The starting design is a 66-residue minibinder of three helices, with the second and third lying against the bacterial heat shock protein HspQ.

Target sequence: MMSEAKFTIGQIVYHQLFNYRGVIVDVDYKFLGSDEWYKHVARSRPPKDQPWYHVLVNNAVHQTYVAERNLACSEEQQQPIHHPLLNHYFKGMEKGCYQLKTQNN

Starting binder: GDREELRELARQIEEFARRHLPERQEEQLERFVRQMREIAENGDEETLNEALDLAFQILFSLFRYR

Predicted starting complex, target first:
Amino acid sequence: MMSEAKFTIGQIVYHQLFNYRGVIVDVDYKFLGSDEWYKHVARSRPPKDQPWYHVLVNNAVHQTYVAERNLACSEEQQQPIHHPLLNHYFKGMEKGCYQLKTQNN
Amino acid sequence: GDREELRELARQIEEFARRHLPERQEEQLERFVRQMREIAENGDEETLNEALDLAFQILFSLFRYR
């Protein structure tokens, strides 16, 4: 049974602890990283059985892999995200949500 | 300990950002560095673990940026 995700690809989100905005580029409906990564980079032990998100961090060069509990909808959905990989994933923004590039594979 | 580890990670992030990143990205990482230093000084154990997670994710990305 697949857990329902609160956020979708292209949605602008806000990290509640570190106060950064970002845009979701992928959704895992449960933790799909390696055990080694979880051991060393998820020391806070967020639940593995809820959604985790790949997020391009606004005004940064990195992305984060974040458990759903740490995210909320951004109040400023109309403000763009600045990230060097933005145009790799998205063709533009419509109605406050980034739109994935059309794939022909 | 974990607090001293977080301080060292924050120092490394700050040094890399000042040397290699454009102003916008440098400013964002310096804001994270200030948060990490505050957490190392005054944060509880759970918040400290969250900050360590962020610091490692940032540093792994920065090693690839060059």

Binder helix 2 runs past target Phe18 and Tyr20 and the target loop from Asn59 to His62. Helix 3 also leans on target Phe18, and reaches the target stretch from Val41 to Ser44, while acidic residues of helix 1 form salt bridges with target Arg43. Every structure and every effect on binding described here comes from computation, not from experiment.

Each mutant is built on the best design so far, the incumbent, and compared with it. Swaps are always in the binder, and target residues are labelled as such.

## Mutant 1: Q28E, T47L

Binder Gln28 rests against target Asn59, and binder Thr47 against target Leu17. The pair of swaps is computed to be favorable, and the mutant becomes the incumbent. Glu28 keeps its predecessor's contact, Leu47 has no lasting partner, and binder Arg31 gains a hydrogen bond to the backbone of target Phe18. That bond may help, but neither swap can be credited alone.

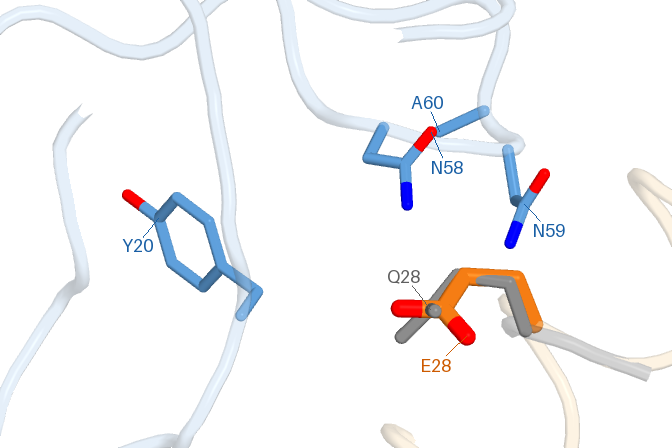
Q28E near target Asn59 and Ala60, with the old side chain gray, the new one orange and target residues blue. Only one of the repeated predictions is pictured each time, with dashes for its possible hydrogen bonds; some don't hold up in repeat predictions, and the text doesn't count them.

## Mutant 2: E28N, Y65S

Binder Glu28 touches target Asn59, while Tyr65, in the binder's tail, lies on target Val61. This mutant ranks far lower. Asn28 keeps its contact and adds a hydrogen bond to the backbone of target Asn58, but Ser65 holds nothing steadily. A small polar side chain probably cannot cover the nonpolar valine as a ring does.

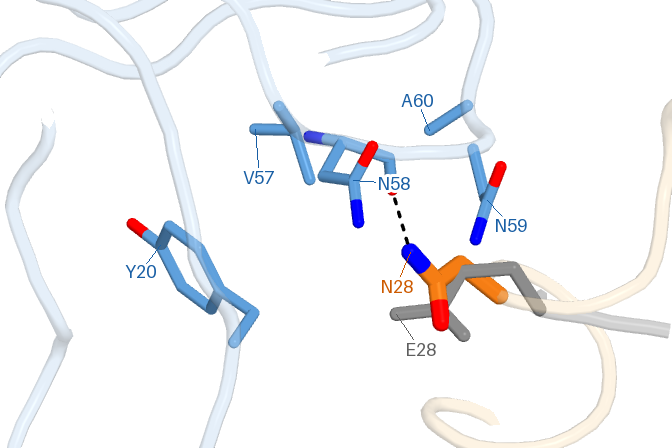
E28N beside target Asn58 and Asn59.

## Mutant 3: F32W, E50D, A51E

Binder Phe32 sits among target Tyr20, Val57 and His62. Binder Glu50 and Ala51 both touch target Phe18, and Glu50 also forms a salt bridge with target Arg69. The result is a much poorer predicted binder, with no reliable placement on the target. One plausible cause is that Glu51 forces a larger, charged group against an aromatic ring.

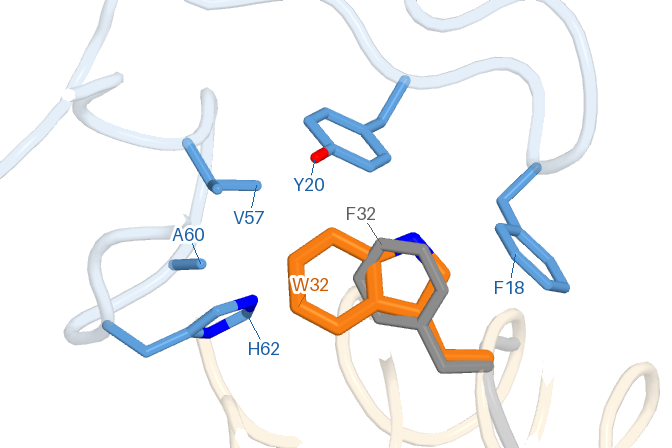
F32W laid onto the earlier design's pose, among target Tyr20, Val57 and His62.

## Mutant 4: L52I, Y65K

Binder Leu52 leans on target Arg43, and binder Tyr65 on target Val61. These swaps are expected to reduce affinity sharply. Ile52 retains its contact, whereas Lys65 only grazes target Gln63 and Leu85. As with serine, removing the ring from target Val61 is the likely cost, although neither mutant isolates it.

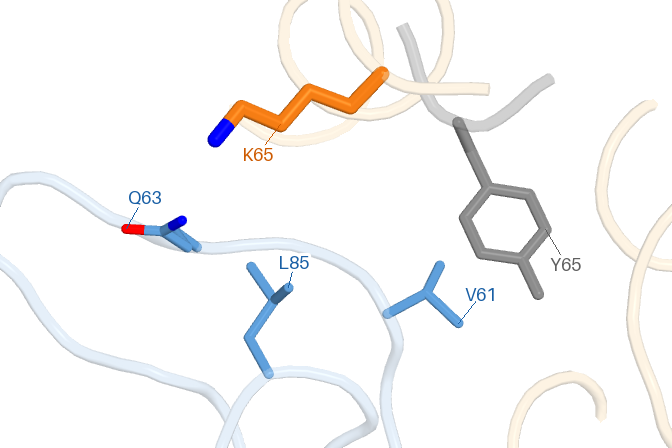
Y65K with target Val61, Gln63 and Leu85.

## Mutant 5: Q25N, E28M, N49R

Binder Gln25 touches target Ala60 and Val61, binder Glu28 meets target Asn59, and binder Asn49 lies along target Arg43 and Ser44. The mutant scores far below the incumbent. The new side chains keep most of these contacts, but binder Arg24 leaves target Asn59, and binder Asp2 loses its salt bridge. Placing Arg49 against target Arg43 may also bring charge repulsion.

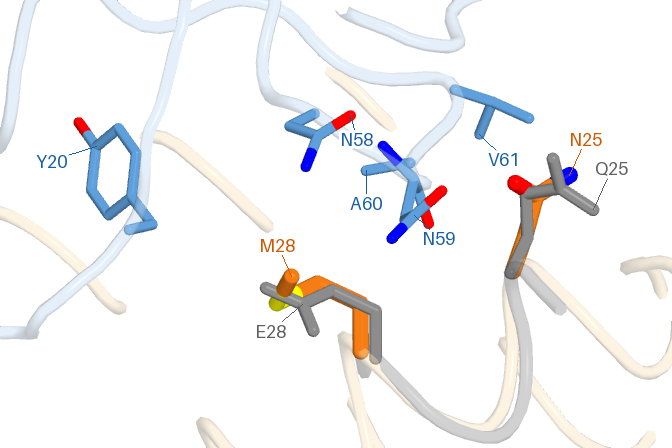
E28M and Q25N along target Asn59, Ala60 and Val61.

## Mutant 6: Q35K, L62F

Binder Gln35 lies on target Phe18 and hydrogen-bonds to its backbone, while binder Leu62 just brushes target Val61. The change is computed to be strongly unfavorable. Lys35 stays in contact without the hydrogen bond, Phe62 finds no stable partner, and binder Arg24 lets go of target Asn59 and His82. The lost polar contacts probably matter, since lysine does not reproduce the bonding geometry of an amide.

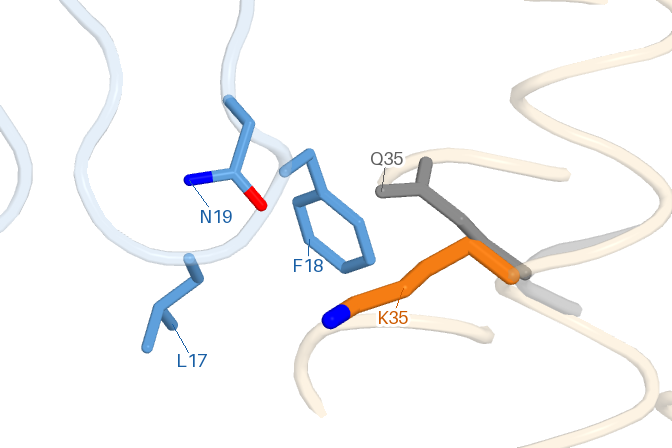
Q35K next to target Leu17, Phe18 and Asn19.

## Mutant 7: D2Q, D53W

Binder Asp2 pairs with target Arg43. Binder Asp53 hydrogen-bonds to the backbone of target Arg43 and Ser44, and to that serine's side chain. With both acids replaced, the design ranks much lower. Gln2 hardly reaches the arginine, and Trp53 lies on target Trp37, Val41 and Trp52, bonding to the backbone of target Tyr65. The new packing apparently cannot replace a carboxylate's hold on the loop.

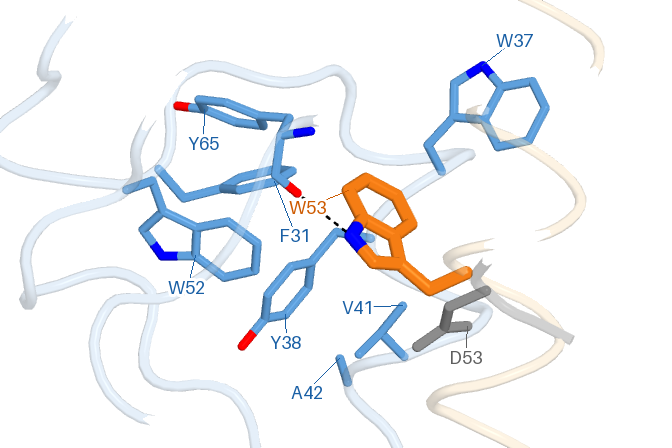
D53W among target Trp37, Val41, Trp52 and Tyr65.

## Mutant 8: L21F, Q25G, F32Y

Binder Leu21 and Gln25 both touch target Val61, and binder Phe32 contacts target Tyr20, Val57 and His62. A far poorer predicted binder results. Phe21 keeps its contact, but Gly25 makes none, Tyr32 loses target Val57, and binder Arg24 again disengages. Glycine may loosen helix 2, and the added hydroxyl may suit the nonpolar valine poorly.

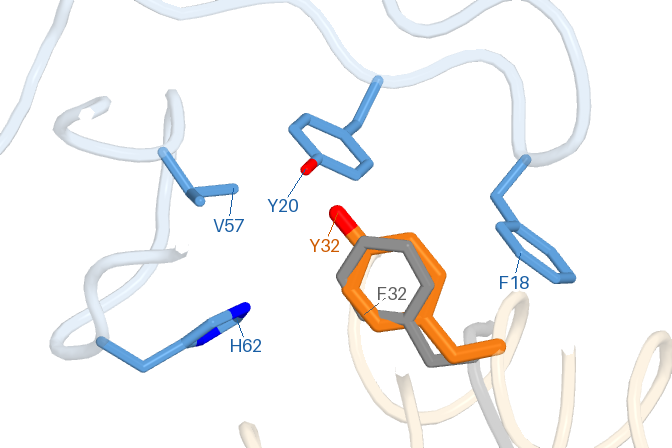
F32Y with target Phe18, Tyr20, Val57 and His62.

## Mutant 9: I39V, F56L, F60M

In the incumbent, binder Ile39 touches target Phe18, and binder Phe56 and Phe60 both rest on target Val41. Together the swaps are expected to enhance affinity, and all three are carried forward. Leu56 and Met60 remain on the valine. Val39 barely reaches the ring, but binder Leu47 now settles on target Leu17 and Phe18. Slimmer nonpolar side chains may let helix 3 seat more comfortably.

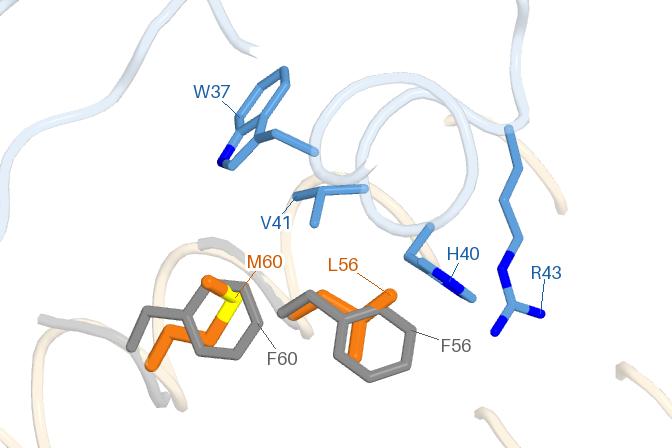
F56L and F60M near target Trp37, His40, Val41 and Arg43.

## Mutant 10: N49Q, L54I

Binder Asn49 contacts target Arg43 and Ser44, and binder Leu54 contacts target Phe18. The mutant ranks about level with the incumbent, which stays. Both new residues keep the same partners, suggesting that these positions tolerate a similar amide and a similar aliphatic group.

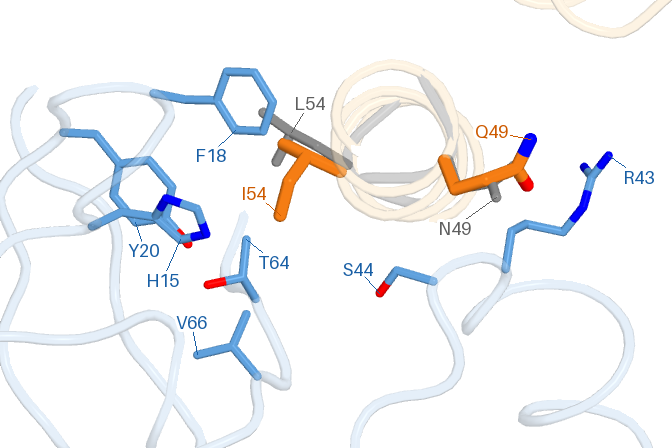
L54I and N49Q with target Phe18, Arg43 and Ser44.

## Mutant 11: E38R, N49L, D53E

Binder Glu38 has no regular partner, while binder Asn49 and Asp53 both engage target Arg43 and Ser44. This combination scores far below the incumbent. Neither Arg38 nor Leu49 holds the target. Glu53 still bonds to the serine side chain, but the backbone hydrogen bonds are gone. A looser grip on this loop is the likely cost, though it cannot be assigned to one swap.

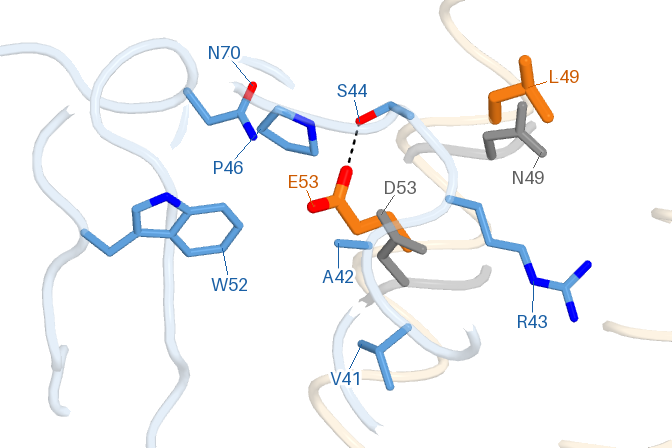
D53E and N49L beside target Ala42, Arg43 and Ser44.

## Mutant 12: Q25M, R31E, A51W

Binder Gln25 touches target Ala60 and Val61. Binder Arg31 bonds to the backbone of target Phe18 and Asn19, and binder Ala51 sits against that same phenylalanine. The swaps are computed to be highly unfavorable, and the complex cannot be modelled with confidence. Glutamate cannot donate hydrogen bonds as arginine does, and tryptophan may overfill the alanine's space.

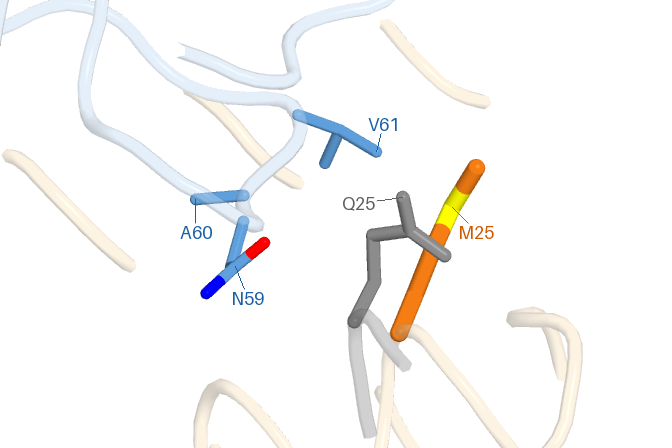
Q25M laid onto the earlier design's pose, near target Asn59, Ala60 and Val61.

## Mutant 13: F32W, L56I, I58V

Binder Phe32 meets target Tyr20, Val57 and His62, binder Leu56 meets target Val41, and binder Ile58 shares the histidine. The mutant ranks far lower. All three replacements keep their partners, and only binder Met60 slips off target Val41. The contacts do not explain so large a drop.

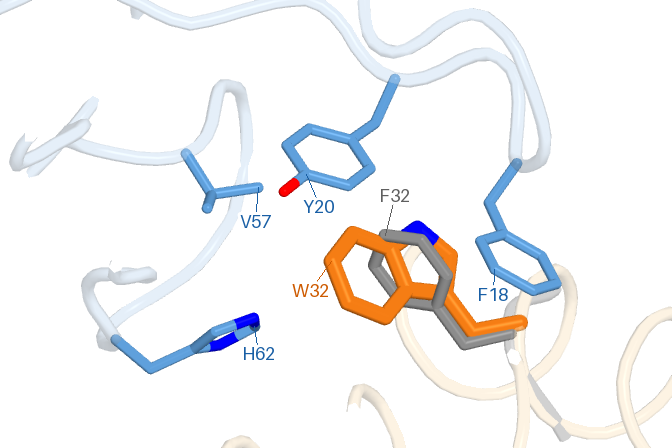
F32W amid target Phe18, Tyr20, Val57 and His62.

## Mutant 14: Q25P, D53E, S61G

Binder Gln25 lies on target Ala60 and Val61, binder Asp53 grips target Arg43 and Ser44, and binder Ser61 touches target His62. This mutant scores above the incumbent and replaces it. Pro25 keeps the valine contact, Gly61 only skims the histidine, and binder Leu56 and Gln57 pick up target Arg43 and Thr64, respectively.

Unlike in mutant 11, Glu53 preserves the hydrogen bonds to the loop backbone, so its fit seems to depend on the accompanying residues, perhaps binder Asn49. Proline is probably tolerated because it falls near the start of helix 2. Which swap brings the gain is unresolved.

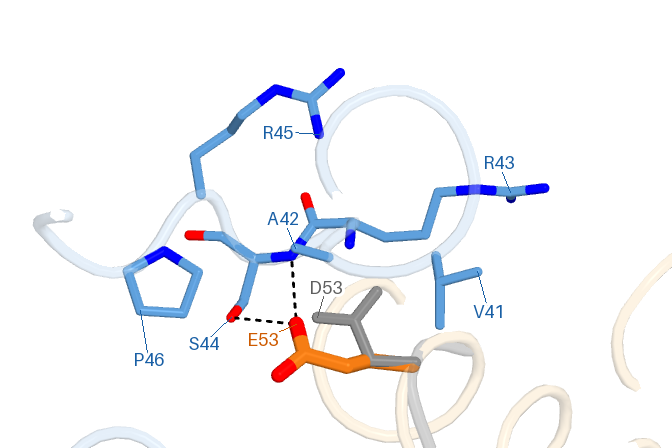
D53E against target Ala42, Arg43 and Ser44.

## Mutant 15: F32P, Q35H, E53Y

Binder Phe32 now rests on target Tyr20 and Val57, binder Gln35 bonds to target Phe18, and binder Glu53 holds target Arg43 and Ser44. Replacing them is expected to reduce affinity greatly. No dependable arrangement emerges, but a mid-helix proline probably distorts helix 2, and tyrosine removes the carboxylate that holds the loop.

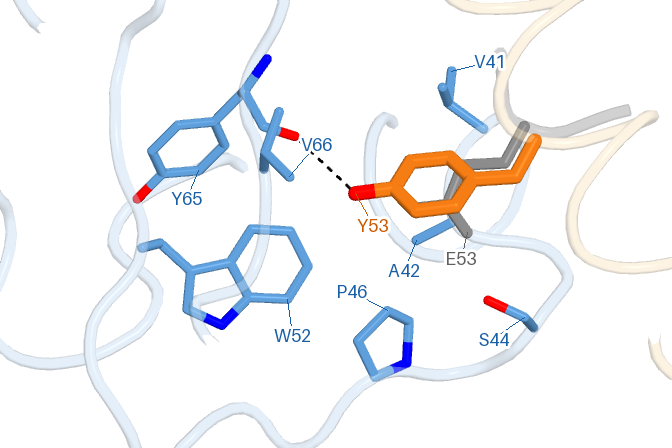
E53Y with target Val41, Ala42, Ser44 and Trp52.

## Mutant 16: N49Y, L52E, E53R

Binder Asn49, Leu52 and Glu53 all gather around target Arg43. The mutant is a much poorer predicted binder, and its position on the target is uncertain. Charge reversal at binder position 53 is a reasonable suspect, since it offers a positive hydrogen-bond donor to a loop that already carries arginine.

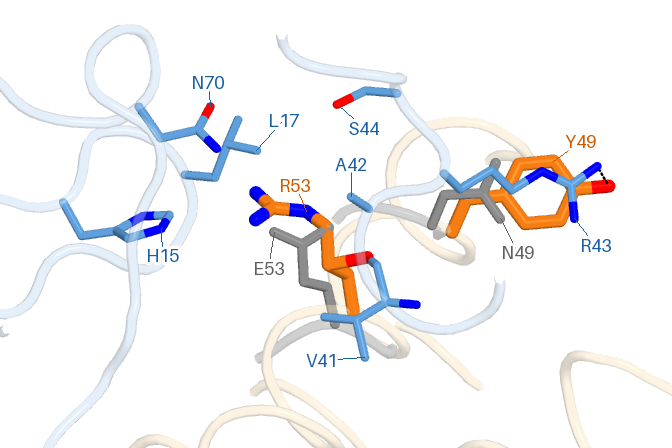
E53R and N49Y around target Arg43 and Ser44.

## Mutant 17: R24E, Q35D, E50L

Binder Arg24 touches target Asn59 and bonds to target His82. Binder Gln35 bonds to target Phe18, and binder Glu50 pairs with target Arg69. Against the incumbent, this design ranks much lower. Glu24 disengages, Asp35 scarcely meets the phenylalanine, and Leu50 stays on target Leu17, Phe18 and Ser44 without the salt bridge. Packing alone seems unable to make up for these polar interactions.

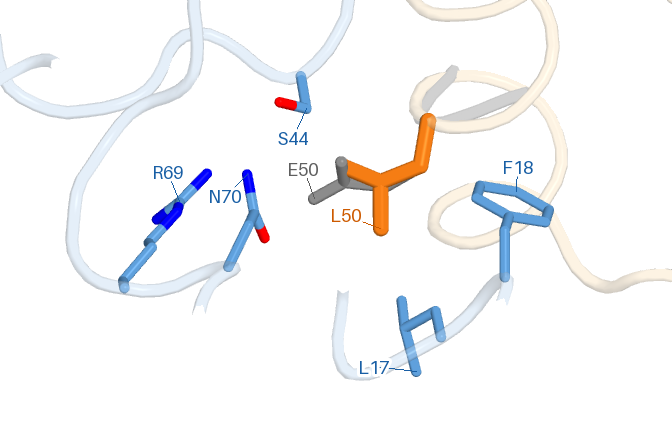
E50L among target Leu17, Phe18, Ser44 and Arg69.

## Mutant 18: R24Q, Q57Y, G61N

Binder Arg24 engages target Asn59 and His82, and binder Gly61 lightly touches target His62. Binder Gln57 fits among target Trp37, Val41 and Thr64 and bonds to the backbone of target Tyr65. The set is computed to be very unfavorable. Without a trustworthy model of the complex the cause is uncertain, though tyrosine may be too bulky for the glutamine's site.

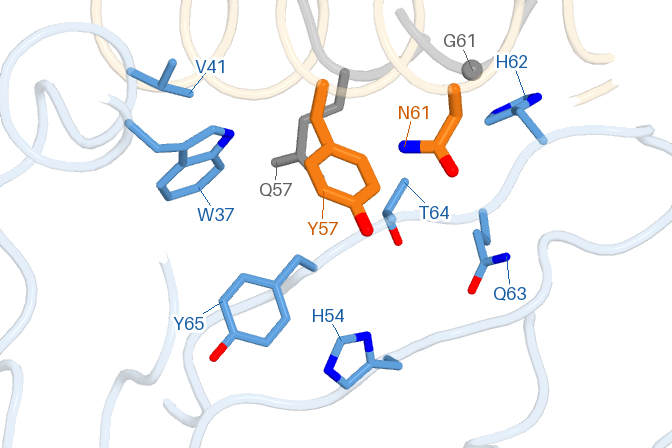
Q57Y and G61N with target Trp37, Val41, His62, Thr64 and Tyr65.

## The resulting design

The best design is mutant 14, which carries Q25P, Q28E, I39V, T47L, D53E, F56L, F60M and S61G. It ranks far higher than the starting design, and its interface is predicted with confidence.

Final binder: GDREELRELARQIEEFARRHLPERPEEELERFVRQMREVAENGDEELLNEALELALQILMGLFRYR

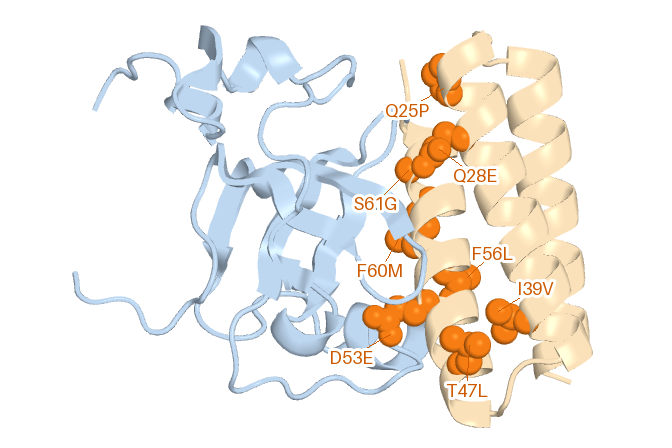
The whole final complex, with the target pale blue, the binder pale orange and side chains that differ from the start as orange spheres.

## What HspQ wants from a binder

Because the swaps come in groups, preferences at single positions are inferences. At the target's Arg43 and Ser44 loop, the predictions favor a carboxylate at binder position 53, either Asp or Glu, provided it reaches the backbone. An amide at binder position 49 and an aliphatic residue at 52 support it.

Around target Phe18, they favor compact nonpolar residues at binder positions 47, 51 and 54, edged by polar groups: binder Arg31 and Gln35 for the target backbone, and binder Glu50 for target Arg69. Near target Val41, they favor binder Gln57 flanked by moderately sized nonpolar side chains. On the other side of the site, the best design keeps binder Phe32 on target Tyr20 and Val57, binder Tyr65 on target Val61, and binder Arg24 on target Asn59 and His82.

The predictions argue against bulk or charge at binder position 51, aromatic or positive residues at 53, and replacing Phe32 even with another aromatic. They also disfavor removing the ring at binder position 65, putting proline in mid-helix, and trading the hydrogen bonds to the target's loops for extra packing.